Interviewer: The target is the regulatory protein RecX from Bacteroidales, possibly a single domain of it. The site is a helical surface where nonpolar side chains lie among lysines, arginines and acids. How does a small binder cover the greasy parts while accommodating the charges?

The target sequence is: MEKKIRVEKAYERMARLCSRKECCTSDIRQRLSRMELSDKAMESIILKLKQEQYIDEERFIQSFINDKLRFNKWGRKKIEAALLQKQLPREMIDNSFSDYPEEALYSSLPDLLKKKWRSVKGNTPYEKKAKLVRYALSKGFSMREIDKCLNDLPLSERENET

The starting minibinder is: SELTEDEYMNKEYSDEEVEKALKELEKIKEKVKNVEKLTSDEKIELRAQLLYIIVILLFSKKPYKKEFKLAPELISILTNSQ

The predicted pose of the binder on its target:
Amino acid sequence: MEKKIRVEKAYERMARLCSRKECCTSDIRQRLSRMELSDKAMESIILKLKQEQYIDEERFIQSFINDKLRFNKWGRKKIEAALLQKQLPREMIDNSFSDYPEEALYSSLPDLLKKKWRSVKGNTPYEKKAKLVRYALSKGFSMREIDKCLNDLPLSERENET
Amino acid sequence: SELTEDEYMNKEYSDEEVEKALKELEKIKEKVKNVEKLTSDEKIELRAQLLYIIVILLFSKKPYKKEFKLAPELISILTNSQ
């Protein structure tokens, strides 16, 4: 009786969380592990959340990609690494990325590079550019995306480094 | 072992990473001798590789001033070979 009520309350709490935002299995399992539940009870809660469509990993991946592209300004490589760390399947991640136009995957990069250029220091234009490239790499963008953006941007301290 | 942004921005390239980059630079130099035989896509790919080599050389333990000058010259050749 008491354990059954605890399992029901844990389920209801997770369902309320999943109704407010998209959730993945690994994040929900981590939250449940703090609630003094048996492994069997935790997995039954997760199974029910999936059956009731509170957890949908494809929906989660799509929401995560969109949020990281728009708000965190991450490149594809960093987003992929984070999704893999959440134990999401590579094939599902790849399928979700295939829904994006190529240019959408780095659309935030031009503004990021313009803003960073103002603070980067170097003795030569190529030293400054190399620091800018390293910054973009750290955000998860590919060298091809970075090169494409740098060729299209007028970057100079006095606007004569195009 | 994922790096934070600060750890990434403070990365110093090892002698092994630099040696590999110098070998790639020499391969690209050889390809650029016949720049007319390269497709547009190959030129773009080589240019991106050269830019990354510049990053590796700039953030290595030793100055590679000769090689640091060579890579931009090859980028210029690839860019102007239309």
């Amino acid at each position: 009786m008491e354990k059954k009520i605890r399992v029901e309350k844990a389920y209801e709490r997770m369902a309320r969380l999943c109704s407010r935002k998209e959730c993945c299995t690994s994040d929900i399992r981590q939250r449940l592990s703090r609630m003094e539940l048996s492994d069997k009870a935790m997995e039954s809660i997760i199974l029910k959340l999936k059956q009731e469509q509170y957890i949908d990993e494809e929906r989660f991946i799509q929401s995560f990609i969109n949020d990281k592209l728009r708000f965190n300004k991450w490149g594809r490589k960093k987003i992929e690494a984070a999704l893999l760390q959440k134990q999401l399947p590579r094939e599902m991640i790849d399928n979700s990325f295939s829904d994006y136009p190529e240019e959408a995957l780095y659309s935030s990069l031009p503004d990021l590079l313009k803003k960073k250029w103002r603070s980067v220091k170097g003795n030569t234009p190529y030293e400054k550019k190399a620091k800018l490239v390293r910054y973009a790499l750290s955000k998860g963008f590919s060298m091809r995306e970075i090169d494409k953006c740098l060729n299209d941007l007028p970057l100079s301290e006095r606007e004569n480094e195009t | 072992s994922e790096l934070t942004e600060d750890e990434y921005m403070n990365k110093e390239y090892s002698d092994e990473e630099v040696e590999k980059a110098l070998k790639e630079l020499e391969k690209i130099k050889e390809k650029v001798k016949n720049v007319e035989k390269l497709t547009s896509d190959e030129k773009i790919e080589l240019r991106a590789q050269l830019l990354y080599i510049i990053v590796i050389l700039l953030f290595s333990k030793k100055p590679y001033k000769k090689e640091f000058k060579l890579a931009p010259e090859l980028i210029s050749i690839l860019t102007n070979s239309q």

Designer: It begins with helix 3 across the site. There, binder Ala48, Leu51, Tyr52 and Val55 cover a patch formed by target Ala130, Val133, Leu137 and Met143, while Asp41, Glu45 and Arg47 form salt bridges. Helix 1 lies by target Arg134, and helix 4 by target Tyr126. All structures and outcomes here are computed, and none is measured. Each variant is compared with the parent sequence, meaning the best design so far.

Interviewer: What happens with Tyr8 to Glu in helix 1 and Leu51 to Trp in helix 3?

Designer: The model finds binding about as likely, so the parent stays. Glu8 gives up the tyrosine's contact with target Leu137 but hydrogen-bonds to Arg134 through the backbone. Trp51 leaves target Met143 and reaches Tyr126, Ala130 and Leu150. Gains and losses may cancel.

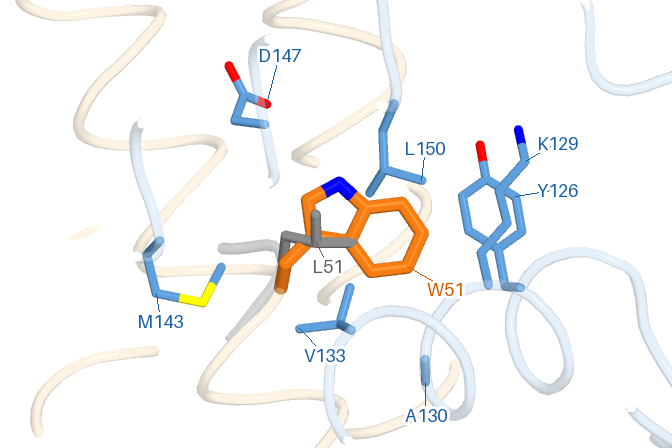
Leu51 to Trp near target Tyr126, Val133 and Leu150, with the old side chain gray, the new one orange and target residues blue. In every panel, a dashed line is a polar contact in that particular model; the text counts only contacts that most of the models share.

Interviewer: And Arg47 to Met with Leu51 to Phe, both in helix 3?

Designer: That pair is strongly disfavored by the calculation, which finds no reliable placement for the binder. Methionine cannot replace arginine's salt bridge to target Asp147. Bulk at 51 is a doubtful explanation, since the larger tryptophan fits in the previous variant.

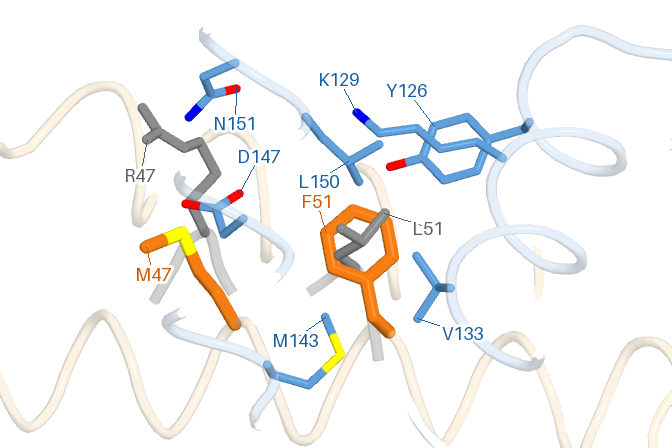
Leu51 to Phe and Arg47 to Met beside target Val133, Met143 and Asp147.

Interviewer: How about Glu5 to Lys in helix 1, plus Phe59 to Leu in helix 3?

Designer: By the model, it is less likely to bind. Glu5 rests against target Tyr135, whereas Lys5 finds no lasting partner, perhaps repelled by this basic surface. Leu59 still meets target Lys131 and Arg134, but the binder shifts, and its Phe68 and Pro72 come off target Tyr126.

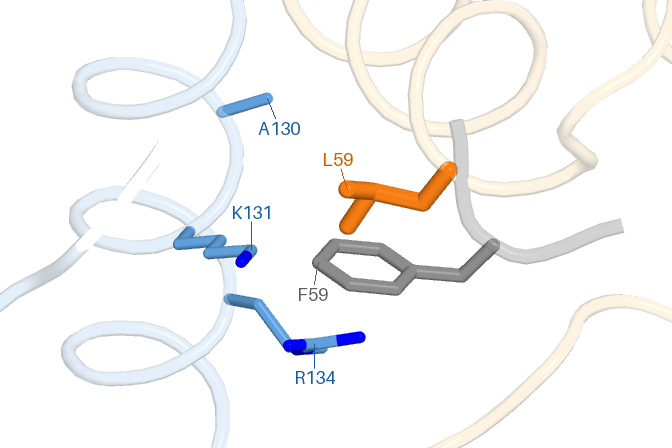
Phe59 to Leu beside target Ala130, Lys131 and Arg134.

Interviewer: Take Met9 to Glu in helix 1 and Asp41 to Trp in helix 3.

Designer: This is computed to be very unfavorable. Glu9 keeps the backbone hydrogen bond to target Arg134 but loses methionine's packing against Arg134 and Tyr135. Trp41 merely leans on target Arg144, where aspartate forms a salt bridge. Either loss could matter.

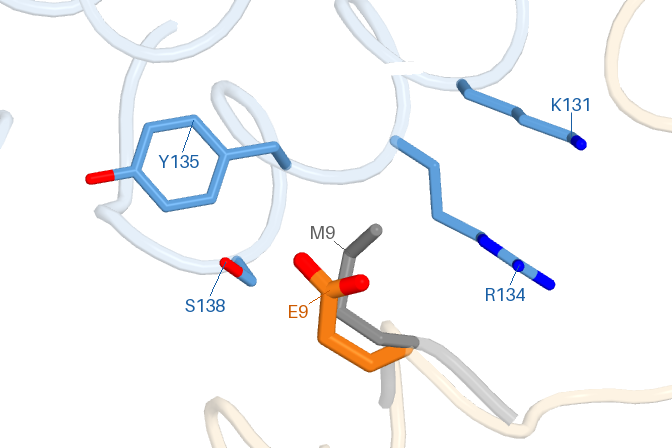
Met9 to Glu near target Arg134 and Tyr135.

Interviewer: What if helix 3 takes Glu45 to Asp and Ala48 to Gly?

Designer: The calculation is essentially indifferent, and the parent is kept. The shorter Asp45 loses the salt bridge to target Arg144, and Gly48 only grazes Met143 and Asp147. Those contacts look dispensable, although a new bridge from binder Glu5 to target Lys78 may compensate.

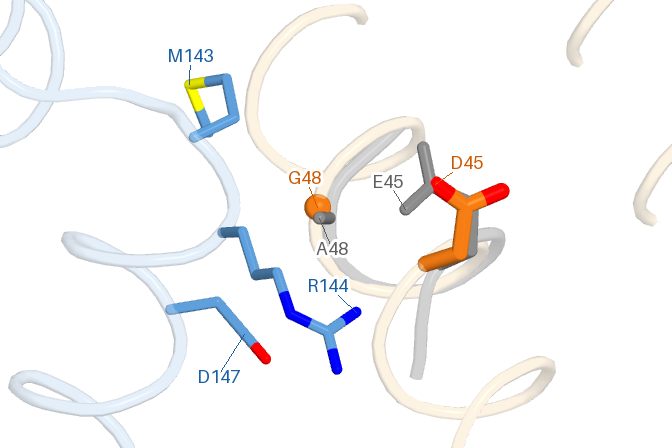
Ala48 to Gly and Glu45 to Asp by target Met143, Arg144 and Asp147.

Interviewer: Suppose Leu51 to His comes with Phe59 to Leu.

Designer: Binding becomes far less likely, by the model, and no dependable complex emerges. Leu51 normally sits against target Val133, Met143 and the hydrocarbon stem of Lys129. Histidine's polar ring may be costly to bury there, on top of losing the aromatic ring at 59.

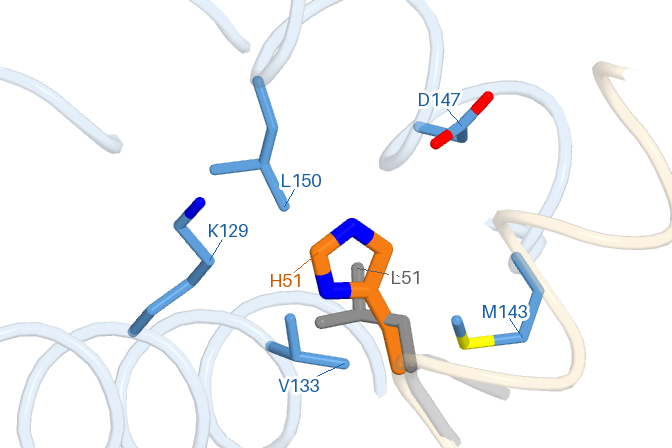
Leu51 to His near target Lys129, Val133 and Met143.

Interviewer: Where do Arg47 to Glu and Val55 to Ala, both in helix 3, lead?

Designer: To a variant the calculation heavily disfavors, with no trustworthy binding arrangement. Glutamate would face target Asp147 with a like charge, and alanine would cover less of Ala130 and Val133 than valine does. Both are plausible causes.

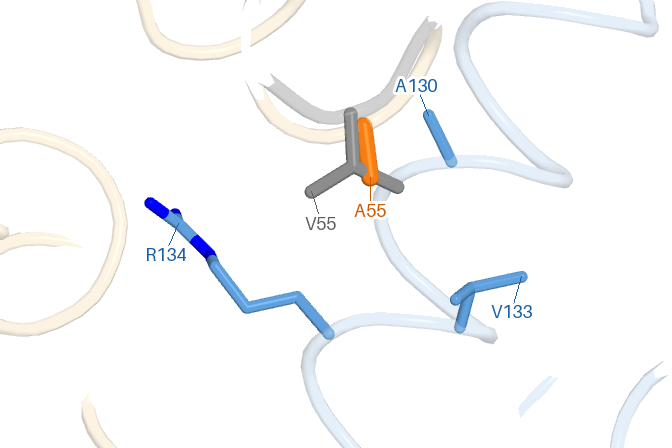
Val55 to Ala by target Ala130 and Val133, with the variant laid onto the earlier design's pose.

Interviewer: Consider Met9 to Glu with Phe59 to Val.

Designer: The combination is computed to be highly unfavorable, and the binder's position is uncertain. In the parent, both residues lie against target Arg134. An arginine has a nonpolar stem and a flat face, which a short valine and a charged glutamate probably cover poorly.

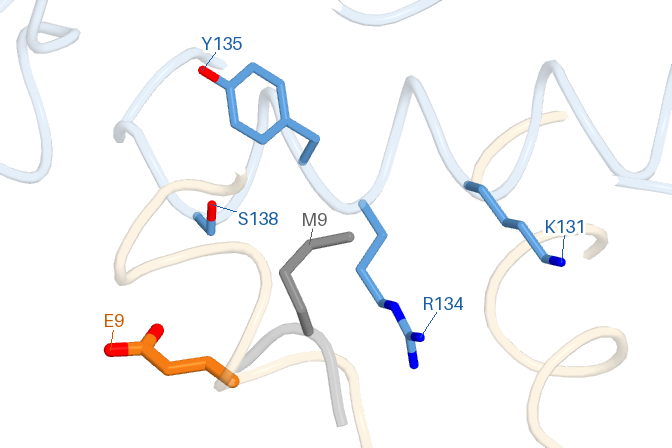
Met9 to Glu near target Arg134 and Tyr135, with the variant laid onto the earlier design's pose.

Interviewer: What about Tyr52 to Lys in helix 3 and Phe68 to Lys in helix 4?

Designer: The model makes this much less likely to bind. Lys52 keeps target Met143 but loses Leu137, and Lys68 fails to hold the phenylalanine's contact with target Tyr126. Swapping rings for positive charges presumably uncovers nonpolar surface on an already basic site.

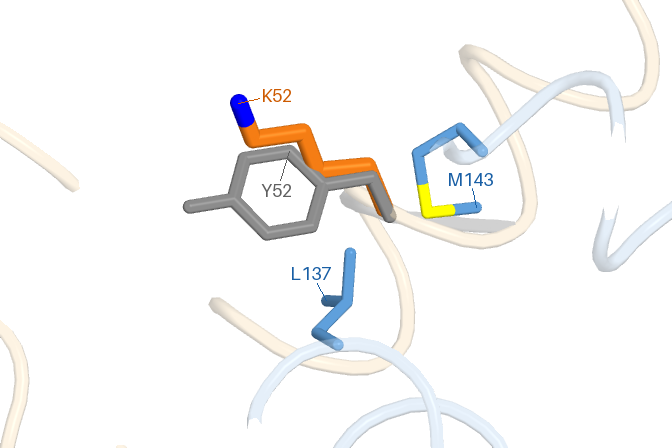
Tyr52 to Lys beside target Leu137 and Met143.

Interviewer: How does Met9 to Glu fare alongside Leu51 to His?

Designer: It is sharply disfavored by the calculation, with no convincing placement. Polar groups replace nonpolar ones that meet target Tyr135 and Val133, respectively. Each mutation also fares poorly with other partners, but this pairing cannot divide the blame.

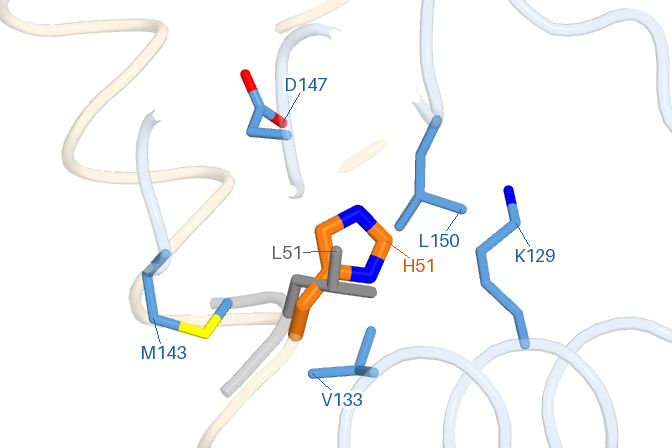
Leu51 to His by target Val133, Met143 and Leu150.

Interviewer: And Tyr52 to Pro with Phe59 to Val?

Designer: These are computed to be very unfavorable, leaving the complex unresolved. Proline lacks the backbone hydrogen a helix uses, so it may distort helix 3 while removing the ring over target Leu137 and Met143. Valine also offers less reach toward target Lys131 and Arg134.

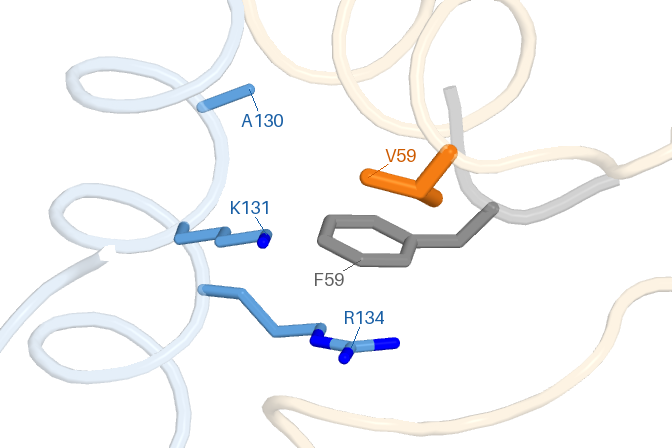
Phe59 to Val near target Lys131 and Arg134, with the variant laid onto the earlier design's pose.

Interviewer: What comes of Met9 to Glu with Ile75 to Val in helix 4?

Designer: That variant is less likely to bind, by the model. Glu9 gains a salt bridge to target Lys116 but again lacks methionine's packing. Val75 loses isoleucine's faint contact with target Tyr126, and binder Glu45 parts from target Arg144. The new charge pair apparently cannot make up the difference.

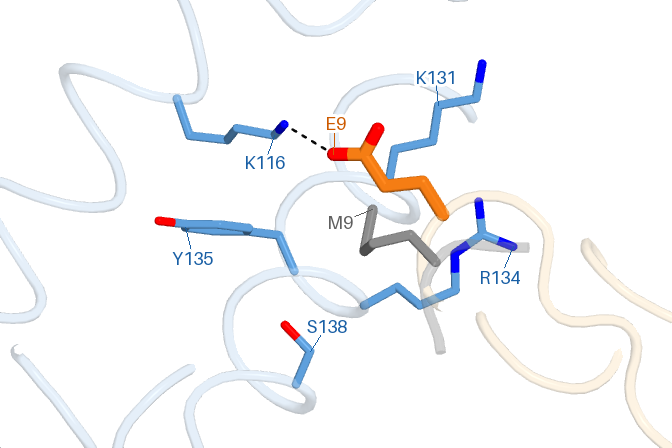
Met9 to Glu near target Lys116, Arg134 and Tyr135.

Interviewer: How do Ala48 to Pro and Phe59 to Tyr compare?

Designer: They are computed to be roughly neutral, so the parent stands. Pro48 retains target Met143 and Asp147, despite proline's usual cost in a helix. Tyr59 leaves target Lys131 but stays on Arg134, suggesting that another aromatic ring can serve. The salt bridges to target Arg144 disappear without an evident net penalty.

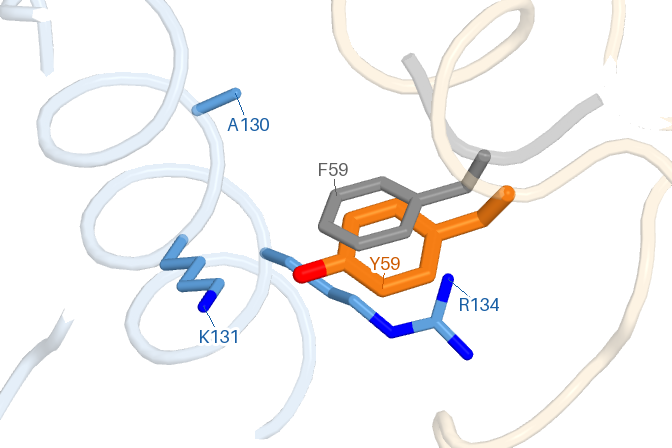
Phe59 to Tyr beside target Lys131 and Arg134.

Interviewer: Take Phe59 to Leu with Phe68 to Met.

Designer: The calculation disfavors it. Leu59 keeps target Arg134 but not Lys131, and Met68 makes no steady contact with Tyr126, though binder Arg47 gains a hydrogen bond to target Asn151. Both replacements are nonpolar, so ring shape may matter at one or both positions.

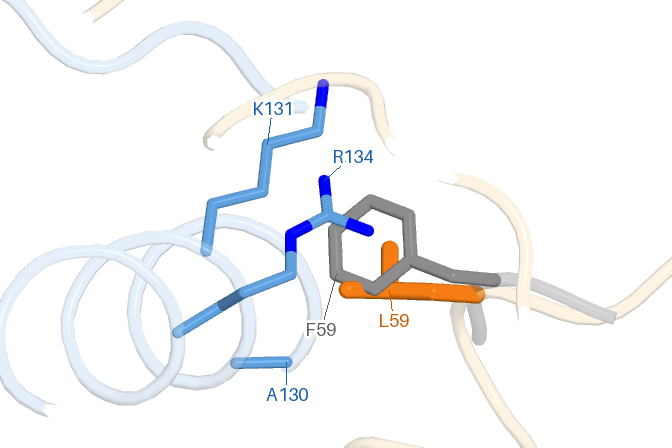
Phe59 to Leu by target Lys131 and Arg134.

Interviewer: What about Gln49 to Glu and Leu58 to Phe, in helix 3?

Designer: By the model, this is more likely to bind, and it becomes the parent sequence. Leu58 meets only target Glu127, while Phe58 also spreads over Ala130 and Lys131. Position 49 has no steady contact either way, so the ring is the likelier cause, although added negative charge could help. Elsewhere, binder Glu5 pairs with target Lys78 and Met9 moves from target Tyr135 to Ser138, while binder Lys11 loses its hydrogen bond to target Arg134 and Leu51 leaves target Val133.

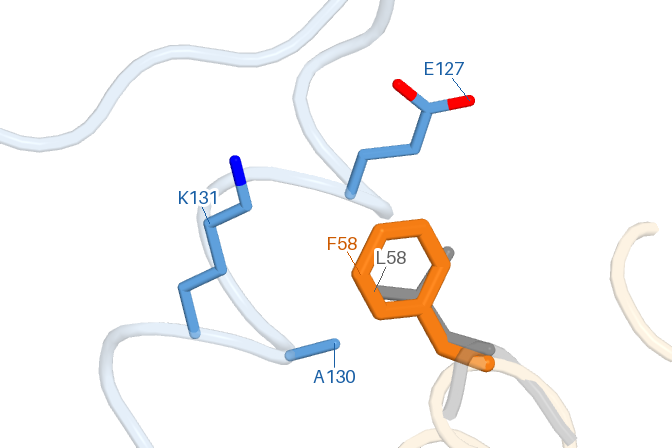
Leu58 to Phe beside target Glu127, Ala130 and Lys131.

Interviewer: On that parent, what do Met9 to Phe and Arg47 to Asn do?

Designer: They are strongly disfavored by the calculation. Phe9 touches target Tyr135 but loses methionine's packing on Arg134 and Ser138, along with the backbone hydrogen bond. Short, neutral Asn47 gives up arginine's salt bridge to target Asp147 and its contact with Asn151.

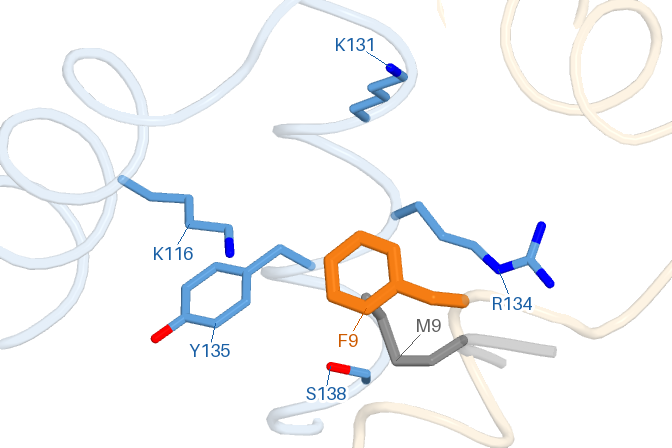
Met9 to Phe near target Arg134, Tyr135 and Ser138.

Interviewer: And Leu46 to Phe in helix 3, with Pro72 to Gly in helix 4?

Designer: This pair is computed to be favorable and is carried forward as the parent sequence. Pro72 packs against target Tyr126, whereas Gly72 hydrogen-bonds to it through the backbone, perhaps because removing the ring frees the main chain. Binder Leu51 and Ile54 also gain contact with target Lys129. Residue 46 has no steady target contact before or after, so any contribution from it is presumably indirect.

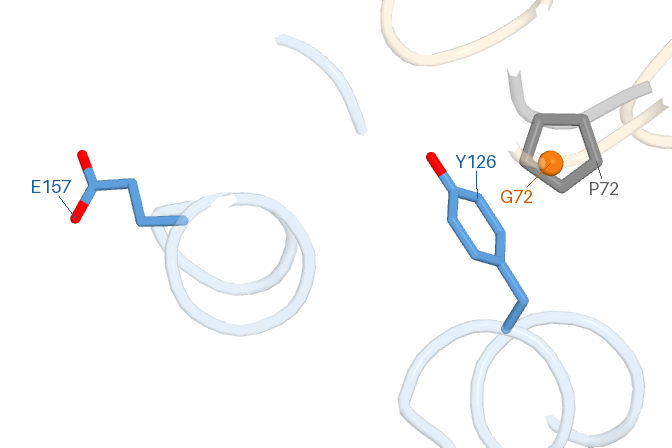
Pro72 to Gly beside target Tyr126.

Interviewer: What of Glu5 to Asp, with Ile44 to Thr in helix 3?

Designer: The model rates it less likely to bind, and the parent is retained. Glu5 forms salt bridges with target Lys78 and Lys139, but Asp5 only brushes Ser138 and Lys139. Position 44 skims target Asp147 either way. Aspartate probably has the charge without the reach.

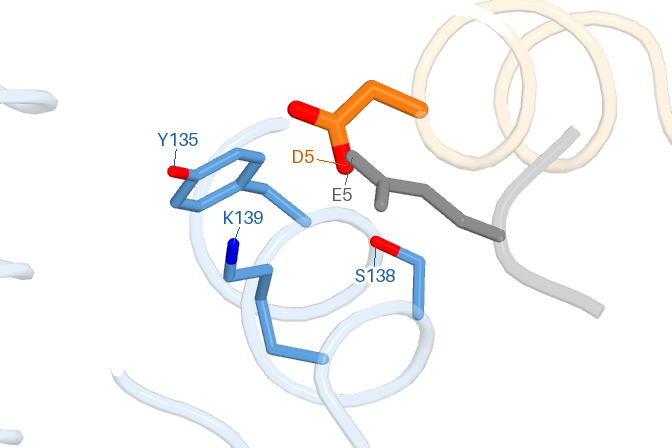
Glu5 to Asp near target Ser138 and Lys139, with the old binder laid onto the new pose.

Interviewer: Which design comes out best overall?

Designer: The one combining Leu46 to Phe, Gln49 to Glu, Leu58 to Phe and Pro72 to Gly. By the model, it is far more likely to bind than the start, and its interface is predicted with confidence.

Its sequence is: SELTEDEYMNKEYSDEEVEKALKELEKIKEKVKNVEKLTSDEKIEFRAELLYIIVILFFSKKPYKKEFKLAGELISILTNSQ

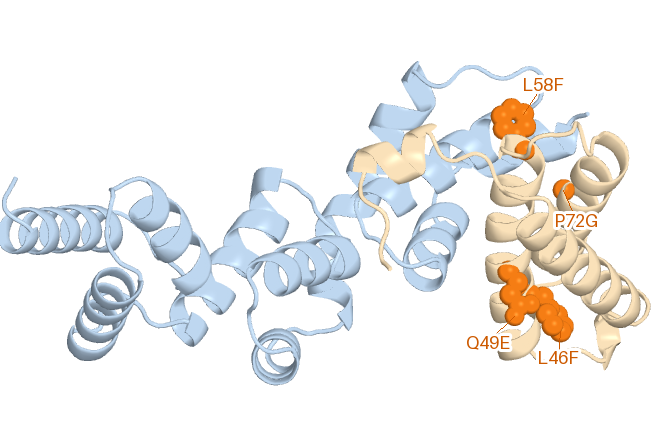
The whole final complex, with the target pale blue, the binder pale orange and side chains that differ from the start as orange spheres.

Interviewer: So what does this target want from a binder?

Designer: Mutations come in pairs, so individual preferences are inferences. The predictions favor a largely nonpolar face on helix 3, with Leu51, Tyr52 and Val55 covering target Met143, Leu137, Ala130 and Val133. They favor aromatic rings at 58 and 59, against target Lys131 and its neighbors, and flexible Met9 along target Arg134. Around target Tyr126, they favor Phe68, Ile75 and a backbone hydrogen bond from Gly72.

At the edges, the favored charges are long and complementary: Arg47 for target Asp147, and Glu5 for target Lys78 and Lys139. The bridges to target Arg144 appear optional, and position 48 tolerates small residues. The predictions argue against removing Arg47, shortening or reversing Glu5, replacing Met9 with glutamate or phenylalanine, putting histidine at 51, shrinking Val55, or giving up the aromatic rings at 52, 59 and 68.